An arginine projects from a helix on the target, an anti-sigma factor antagonist from Bacteroidota, with a glutamate about one turn away. Serines and small hydrophobic side chains line the same face, and a loop lies alongside. The binder is a nanobody. Every structure and outcome here is a computational prediction, and real binding may differ.

Target sequence (possibly one domain of the protein): MKYELEEQDKYTIITLKQEKVDSSIAPDIKSKLVKMHAEGVGNLVIDLADVKYMDSSGLSALLVGNRLFTEDGGDFILCNISDHVMKLINISQLDKVLSIVQNKEEAVDLVYMNELEREFKKENPDGE

Starting nanobody: EVQLVESGGGLVQAGGSLRLSCVASGIDVSRYVLAWYRQPPGNERDWVATISNKGTVYADSVKGRFTVSRDNAKNTLYLQMNSLEPEDTATYYCWDADDDIWGQGTLVTVSS

In silico complex, binder last:
């Protein structure tokens, strides 16, 4: 599968360079997400701007990634979602499970806000 | 191999209660995104509820009457259905969203 990575100190952005995310590439996406998590990526943004079509196998791959990253207290955020992909998510109300924002800039802002909250909670409860 | 087996369906009168089970193998129900769907006779599958590490979400039509729970020791997902109505008549399926795997379903018939 084709993708681009932007690696930063507090997050990584993976941009899927695939028009269709279906059963032909869903296993590769799952493997990549597992590998990124195993390599220590804590906060991941998935940019779906180029994705025009997705089926349930593609959605399943995203849910695996969501579980992996959020289990460890990190972020897994989707952005730039097409109407078709959003419709697929909404049928099962998985928009309540997945973190979805409109664009990449909002996703990065959310990562930094969540990291700040996590750092505040770690330091000291009386340090409000 | 991931498998989901639903059970607990049957005939029940309106106003009654029924508990469905979905026994899973090959997955850890405590960590996966799982859902209940139902298919009324002659209709398409309708979403009922989803459970994840972020909690449980219900369709408006069942909210307050149905409850999803899980027993991690038995690797089992439950659907407790109370105040059943004839409109709840359907084949009920559990879905492992993480693997895109469905069970074979269990039939619930609610008579008036």
């Amino acid at each position: 599968m084709k993708y681009e990575l932007e690696e930063q100190d507090k997050y990584t952005i993976i941009t899927l360079k695939q028009e269709k995310v279906d059963s032909s590439i869903a296993p590769d996406i799952k493997s990549k997400l597992v590998k990124m998590h195993a390599e220590g990526v804590g906060n991941l943004v998935i940019d779906l701007a180029d994705v025009k079509y997705m089926d349930s196998s593609g959605l399943s791959a995203l849910l695996v990634g969501n579980r992996l990253f959020t289990e460890d207290g990190g972020d897994f955020i989707l952005c730039n979602i097409s109407d078709h992909v959003m419709k697929l998510i909404n049928i099962s109300q998985l928009d309540k499970v997945l973190s979805i924002v409109q664009n990449k800039e909002e996703a990065v802002d959310l990562v930094y806000m969540n990291e700040l909250e996590r750092e505040f909670k770690k330091e000291n409860p009386d340090g409000e | 191999e991931v498998q989901l087996v639903e059970s607990g369906g049957g005939l029940v009168q309106a106003g009654g209660s029924l508990r469905l089970s979905c026994v899973a193998s090959g997955i850890d129900v405590s960590r996966y995104v799982l859902a209940w769907y139902r298919q009324p006779p002659g209709n398409e599958r309708d979403w009922v509820a989803t459970i994840s590490n972020k909690g449980t979400v219900y369709a408006d039509s069942v909210k307050g009457r149905f409850t999803v729970s899980r027993d991690n020791a038995k690797n089992t997902l439950y659907l407790q259905m109370n105040s059943l109505e004839p409109e709840d008549t359907a084949t009920y399926y559990c879905w492992d969203a993480d693997d895109d795997i469905w069970g074979q379903g269990t039939l619930v018939t609610v008579s008036s």

Residues are numbered sequentially along each chain, without an antibody numbering scheme. Each round alters the template, meaning the best design so far, and is compared with it.

At the start, the binder's CDR1 meets target R67 and E71, while CDR3 runs along target S56, S60 and R67. CDR2 reaches target S92 and V97, and the binder's framework residues Y37 and W47 sit against target S92, with W47 also touching Q93.

## Round 1: R31N

The R31N variant is predicted to outperform the template in binding the target. In CDR1, R31 forms a salt bridge with target E71 but also brings its positive charge close to target R67. Neutral asparagine hydrogen-bonds to E71 instead, and relief from the repulsion probably outweighs the lost ion pair. R31N enters the template.

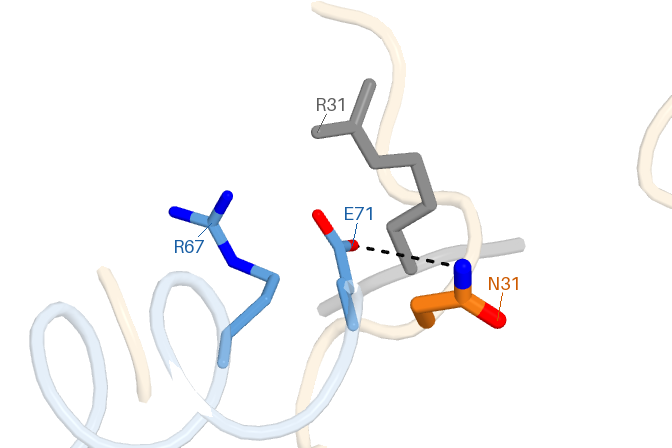
R31N beside target R67 and E71, with the old side chain in gray, the new one in orange and target residues in blue. Throughout, dashed lines are the polar contacts of just the one model drawn; the description keeps to bonds found in a majority of the models.

## Round 2: D100R

Predicted engagement of the target by the D100R variant wanes sharply. D100, in CDR3, rests on target S56 and hydrogen-bonds to it, while its backbone bonds to target S60. With arginine, no reliable pose emerges. A long, positive side chain may be hard to accommodate against these small serines.

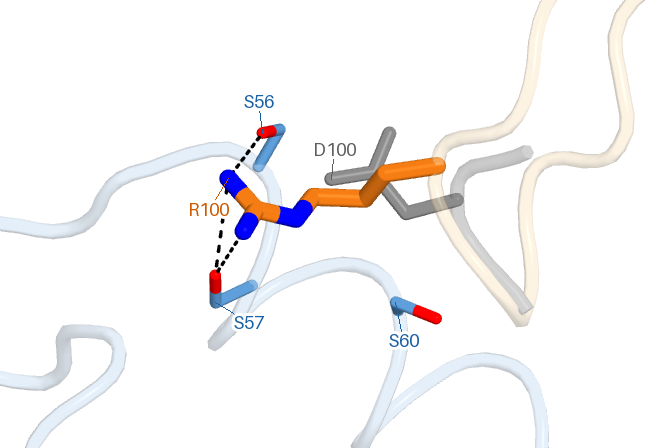
D100R with target S56, S57 and S60.

## Round 3: A97Y/D98K

With A97Y/D98K, the modelled complex seems much more loosely bound. In the template's CDR3, the backbone of A97 hydrogen-bonds to target S60, and D98 forms a salt bridge with target R67. The variant cannot be placed with confidence. Lysine would face a like charge and tyrosine adds considerable bulk, but their effects cannot be separated.

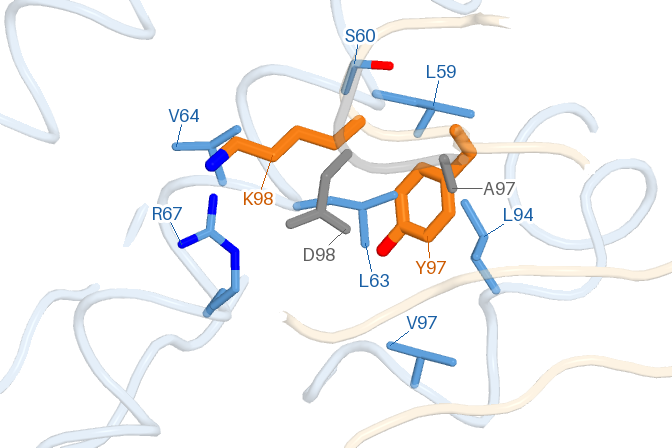
A97Y/D98K laid onto the earlier pose, with target residues including S60, L63 and R67.

## Round 4: D99E/D100N

The D99E/D100N variant's predicted binding falls short of the template's. Both changes lie in CDR3, where D99 only grazes target S60 and D100 bonds to target S56 and S60. One lengthens an acid and the other neutralizes one. Although both look conservative, the pose becomes uncertain, and either could be responsible.

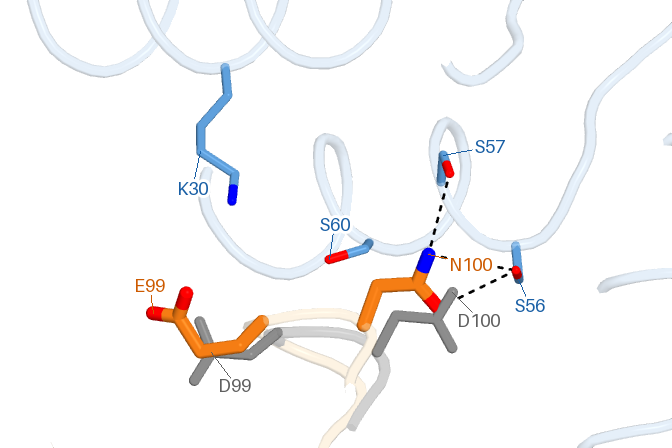
D99E/D100N with target K30, S56, S57 and S60.

## Round 5: Y32D/D99Y

The Y32D/D99Y variant is expected to engage the target far more weakly. The ring of Y32, in CDR1, lies against target R67, whereas D99 has little contact with the target. No dependable pose results. An aspartate might seem a natural partner for arginine, but it gives up the ring's broad surface. The bulky Y99 could also be the cause.

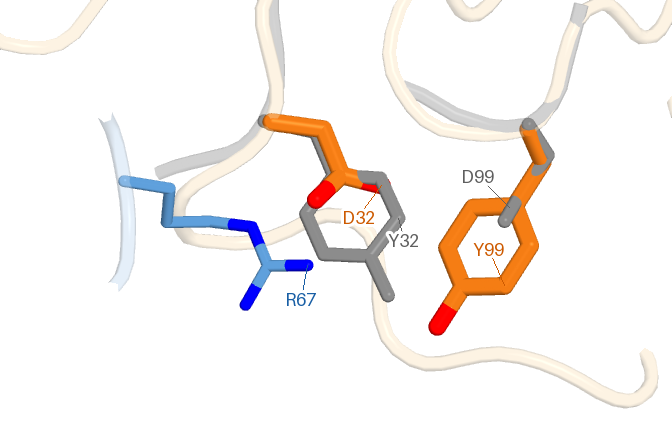
Y32D/D99Y laid onto the earlier pose, with target R67.

## Round 6: D98S

With D98S, the predicted complex seems far less tightly bound, and its arrangement is uncertain. Serine is short and uncharged, so it cannot reproduce the salt bridge from binder D98 to target R67. As the only change in this round, it suggests that the ion pair helps anchor CDR3.

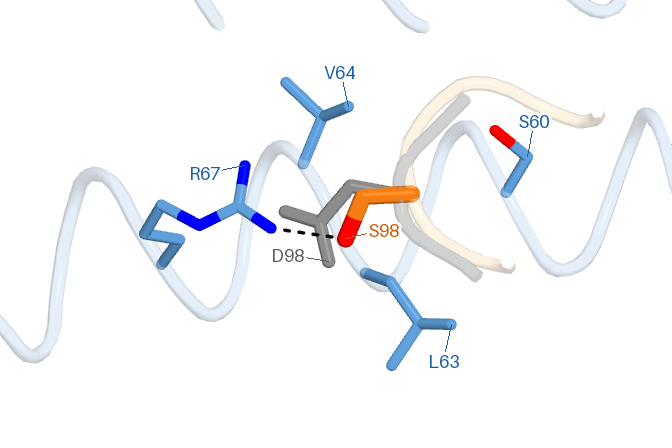
D98S with target S60, L63, V64 and R67.

## Round 7: Y32N/D98S

The Y32N/D98S variant is computed to underperform the template by a wide margin. It removes both the ring that rests on target R67 and the acid that pairs with it, and yields no trustworthy pose. Since D98S alone already causes a large loss, little can be learned about Y32N.

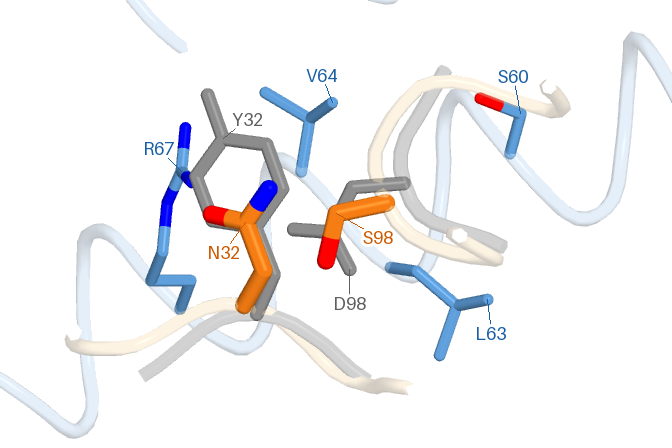
Y32N/D98S with target S60, L63, V64 and R67.

## Round 8: S52N

Modelled engagement by the S52N variant drops steeply. S52, in CDR2, sits against target V97, and with asparagine the binder finds no settled position. A polar amide may be a poor neighbor for the hydrophobic valine, though without a pose this remains a guess.

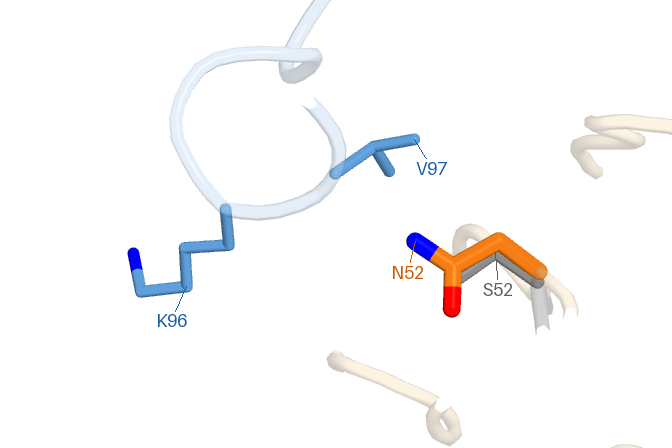
S52N laid onto the earlier pose, with target K96 and V97.

## Round 9: D98L

With D98L, the complex is predicted to be much looser, and no credible pose is found. Leucine is roughly the shape of aspartate but cannot form the salt bridge to target R67. Together with D98S, this points to a need for negative charge at binder position 98.

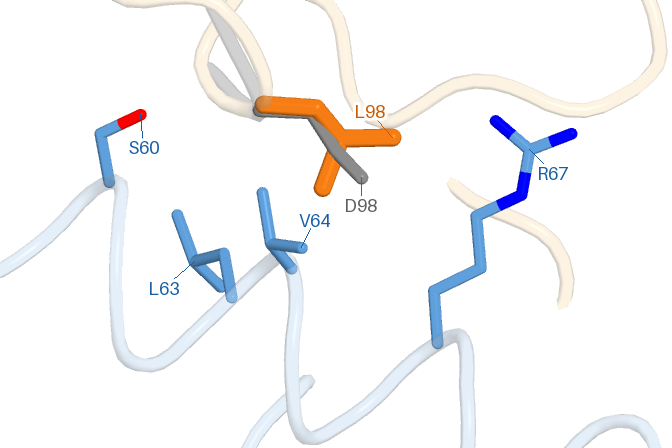
D98L with target S60, L63, V64 and R67.

## Round 10: S52G/D100S

The S52G/D100S variant's expected binding lags far behind the template's. Glycine removes the CDR2 side chain touching target V97, and serine shortens the CDR3 side chain that lies on and bonds to target S56. The variant's placement is unreliable. Lost contact at either spot could account for the result.

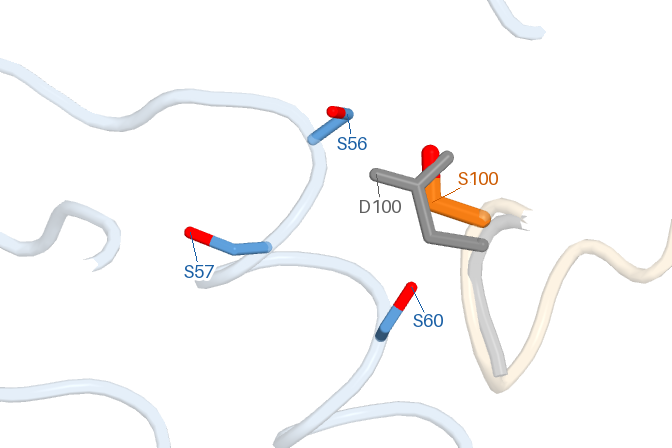
D100S laid onto the earlier pose, with target S56, S57 and S60.

## Round 11: V33P

Predicted engagement by the V33P variant weakens greatly. Binder V33, in CDR1, makes a hydrophobic contact with target V97, while the proline variant has no well-defined pose. Proline is also nonpolar, but it restricts the backbone and lacks an amide hydrogen, so it may distort the end of the loop.

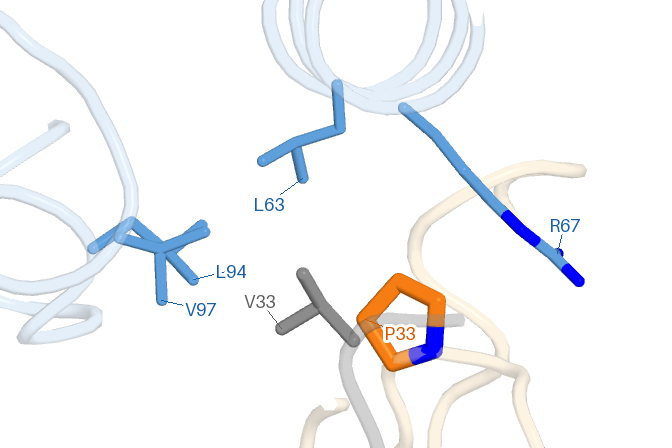
V33P with target L63, R67, L94 and V97.

## Round 12: S52W

With S52W, the modelled complex seems more tightly bound. Where serine touches only target V97, tryptophan covers both K96 and V97. Binder K54 loses its packing against V97 and its hydrogen bond to that residue's backbone. The broad ring appears to more than compensate, plausibly by lying on the valine and the lysine's hydrocarbon stem. S52W is carried forward.

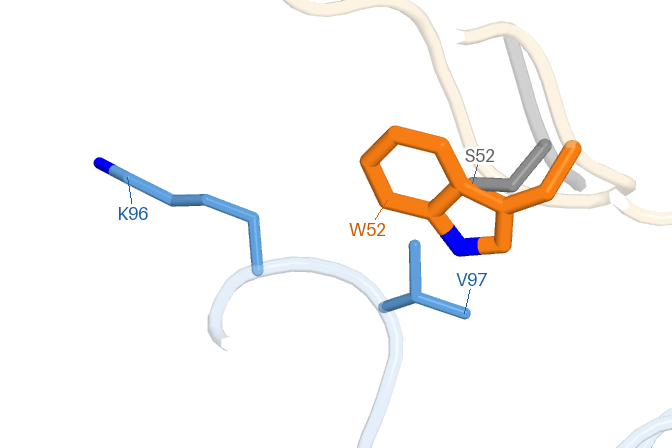
S52W with target K96 and V97.

## Round 13: V57Q

The V57Q variant is predicted to bind better than the template. Binder V57, in CDR2, hardly reaches target K96, but the longer glutamine packs against it. No new hydrogen bond appears, so the added reach is the likely benefit. V57Q joins the template.

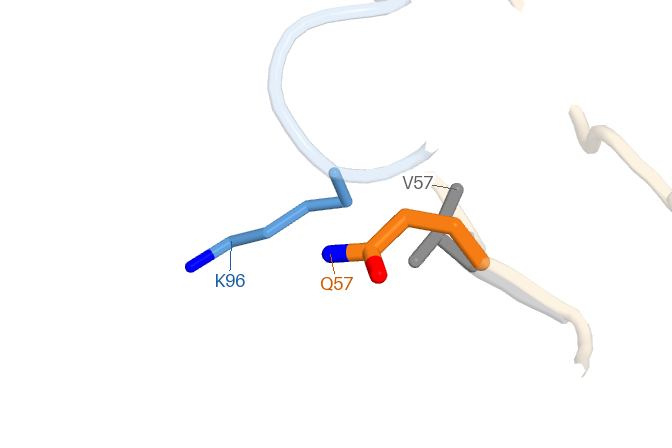
V57Q with target K96.

## Round 14: D98E/D100L

Computed engagement of the target by the D98E/D100L variant intensifies. E98 keeps the salt bridge to target R67, adds packing against target L63 and V64, and hydrogen-bonds through its backbone to target S60. L100 gives up aspartate's hydrogen bond to target S56 but lies across both S56 and S60.

Elsewhere, binder A97 loses its backbone bond to target S60. In CDR1, N31 now packs against target R67, Y32 hydrogen-bonds to it, and V33 regains contact with target V97. The fit seems to improve broadly, though this round cannot divide the credit. Both changes are kept.

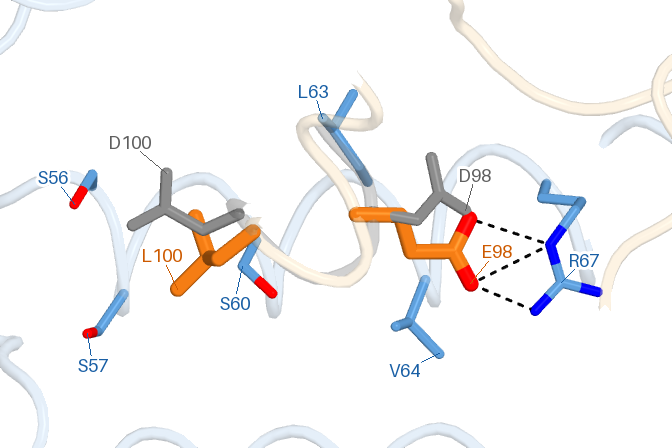
D98E/D100L with target S56, S57, S60, L63, V64 and R67.

## Round 15: D99T

With D99T, the predicted complex seems much more loosely bound. Aspartate and threonine alike only brush target S60, and binder N53 even gains a hydrogen bond to target T70. The contacts do not explain the loss. D99 may contribute through its charge or by shaping CDR3.

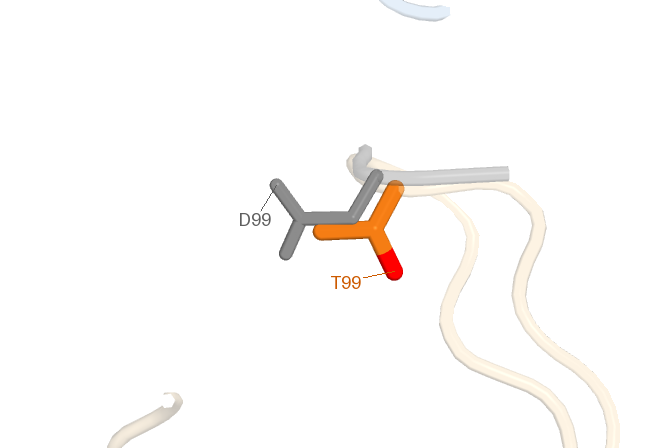
D99T, with no target residue near enough to be drawn.

## Round 16: L100N

The L100N variant underperforms the template in predicted binding. Leucine sits firmly on target S56 and S60, whereas asparagine scarcely meets them. The backbone bond to S60 shifts from binder E98 to A97, and binder N53 bonds to target T70. Lost packing is the likely cost: a polar side chain does not automatically suit a serine-rich surface.

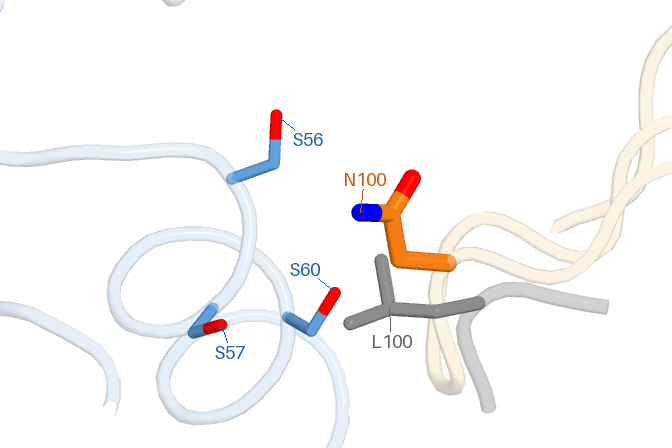
L100N with target S56, S57 and S60.

## Round 17: N31R/A97N

Expected engagement by the N31R/A97N variant declines. R31 restores the salt bridge to target E71, along with the like-charge approach to target R67, and binder Y32 loses its hydrogen bond to R67. N97 packs against target L63, which alanine only skims, and binder N53 bonds to target T70. Renewed repulsion would agree with round 1, but A97N may also contribute.

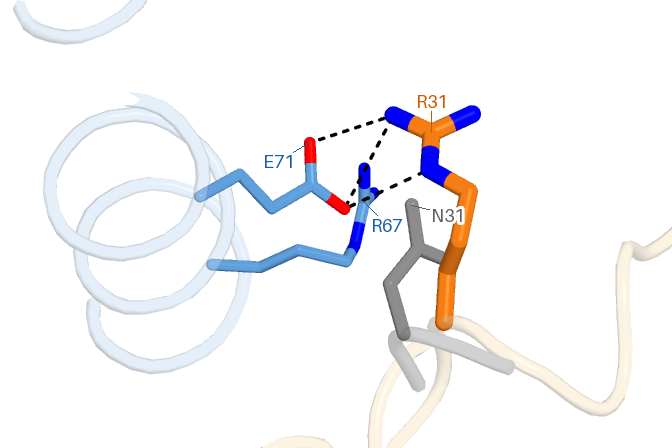
N31R with target R67 and E71.

## Round 18: E98D

With E98D, the modelled complex seems far looser. Aspartate retains the salt bridge to target R67 and the backbone bond to target S60, and binder N53 again bonds to target T70. What disappears is the packing against target L63 and V64. In this template, charge alone seems insufficient, and glutamate's extra methylene probably supplies the needed reach and hydrophobic contact.

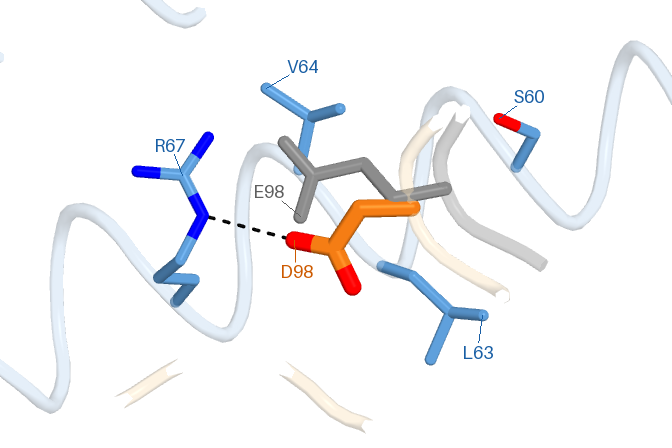
E98D with target S60, L63, V64 and R67.

## Round 19: W52Y

The W52Y variant's predicted binding roughly parallels the template's. Tyrosine lies against target K96 and V97 just as tryptophan does, suggesting that either aromatic ring can cover this patch. The template keeps W52.

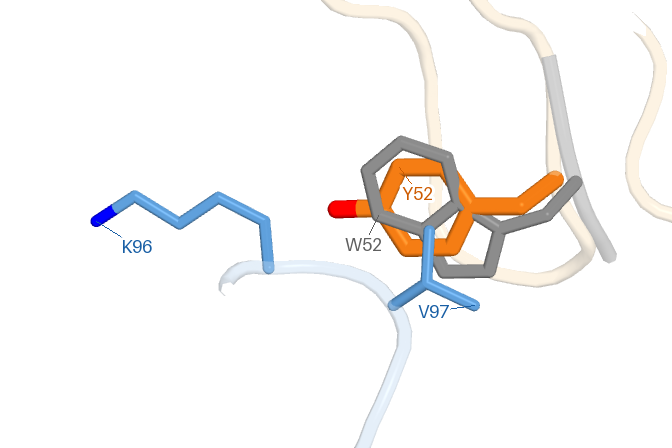
W52Y with target K96 and V97.

## What the target favors

The best design overall is the one from round 14, carrying R31N/S52W/V57Q/D98E/D100L. It is predicted to bind far better than the starting nanobody, with a confidently modelled interface.

Final nanobody: EVQLVESGGGLVQAGGSLRLSCVASGIDVSNYVLAWYRQPPGNERDWVATIWNKGTQYADSVKGRFTVSRDNAKNTLYLQMNSLEPEDTATYYCWDAEDLIWGQGTLVTVSS

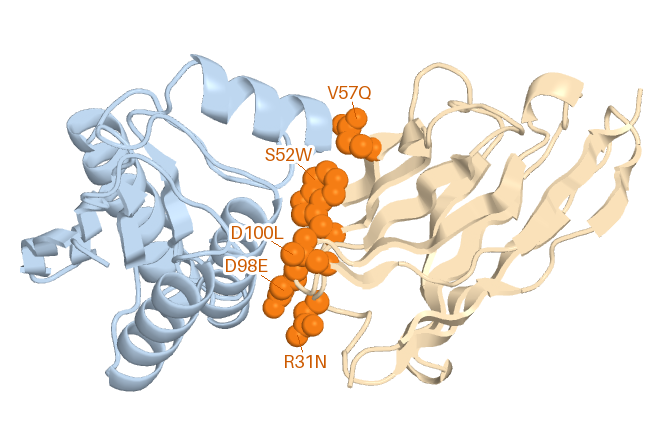
The final complex, with the target in pale blue, the binder in pale orange and side chains that differ from the start as orange spheres.

On the target's helix, the predictions favor an acid at binder position 98 to pair with R67, preferably a glutamate that also packs against L63 and V64. Neutral asparagine at binder position 31 bonds to target E71 without repelling R67. Binder Y32 packs against and bonds to that same arginine, although it is never varied alone. At binder position 100, leucine is preferred to asparagine for covering target S56 and S60.

On the target's loop, the predictions favor tryptophan or tyrosine at binder position 52, over K96 and V97, and glutamine at 57 to reach K96. Binder V33 adds contact with target V97, and framework W47 rests on target Q93.

The modelled results argue against positive charge near target R67, neutral side chains at binder position 98, arginine at 100, asparagine at 52 and proline at 33. They also favor leaving binder D99 in place, since replacing it with threonine is costly even though it makes almost no contact.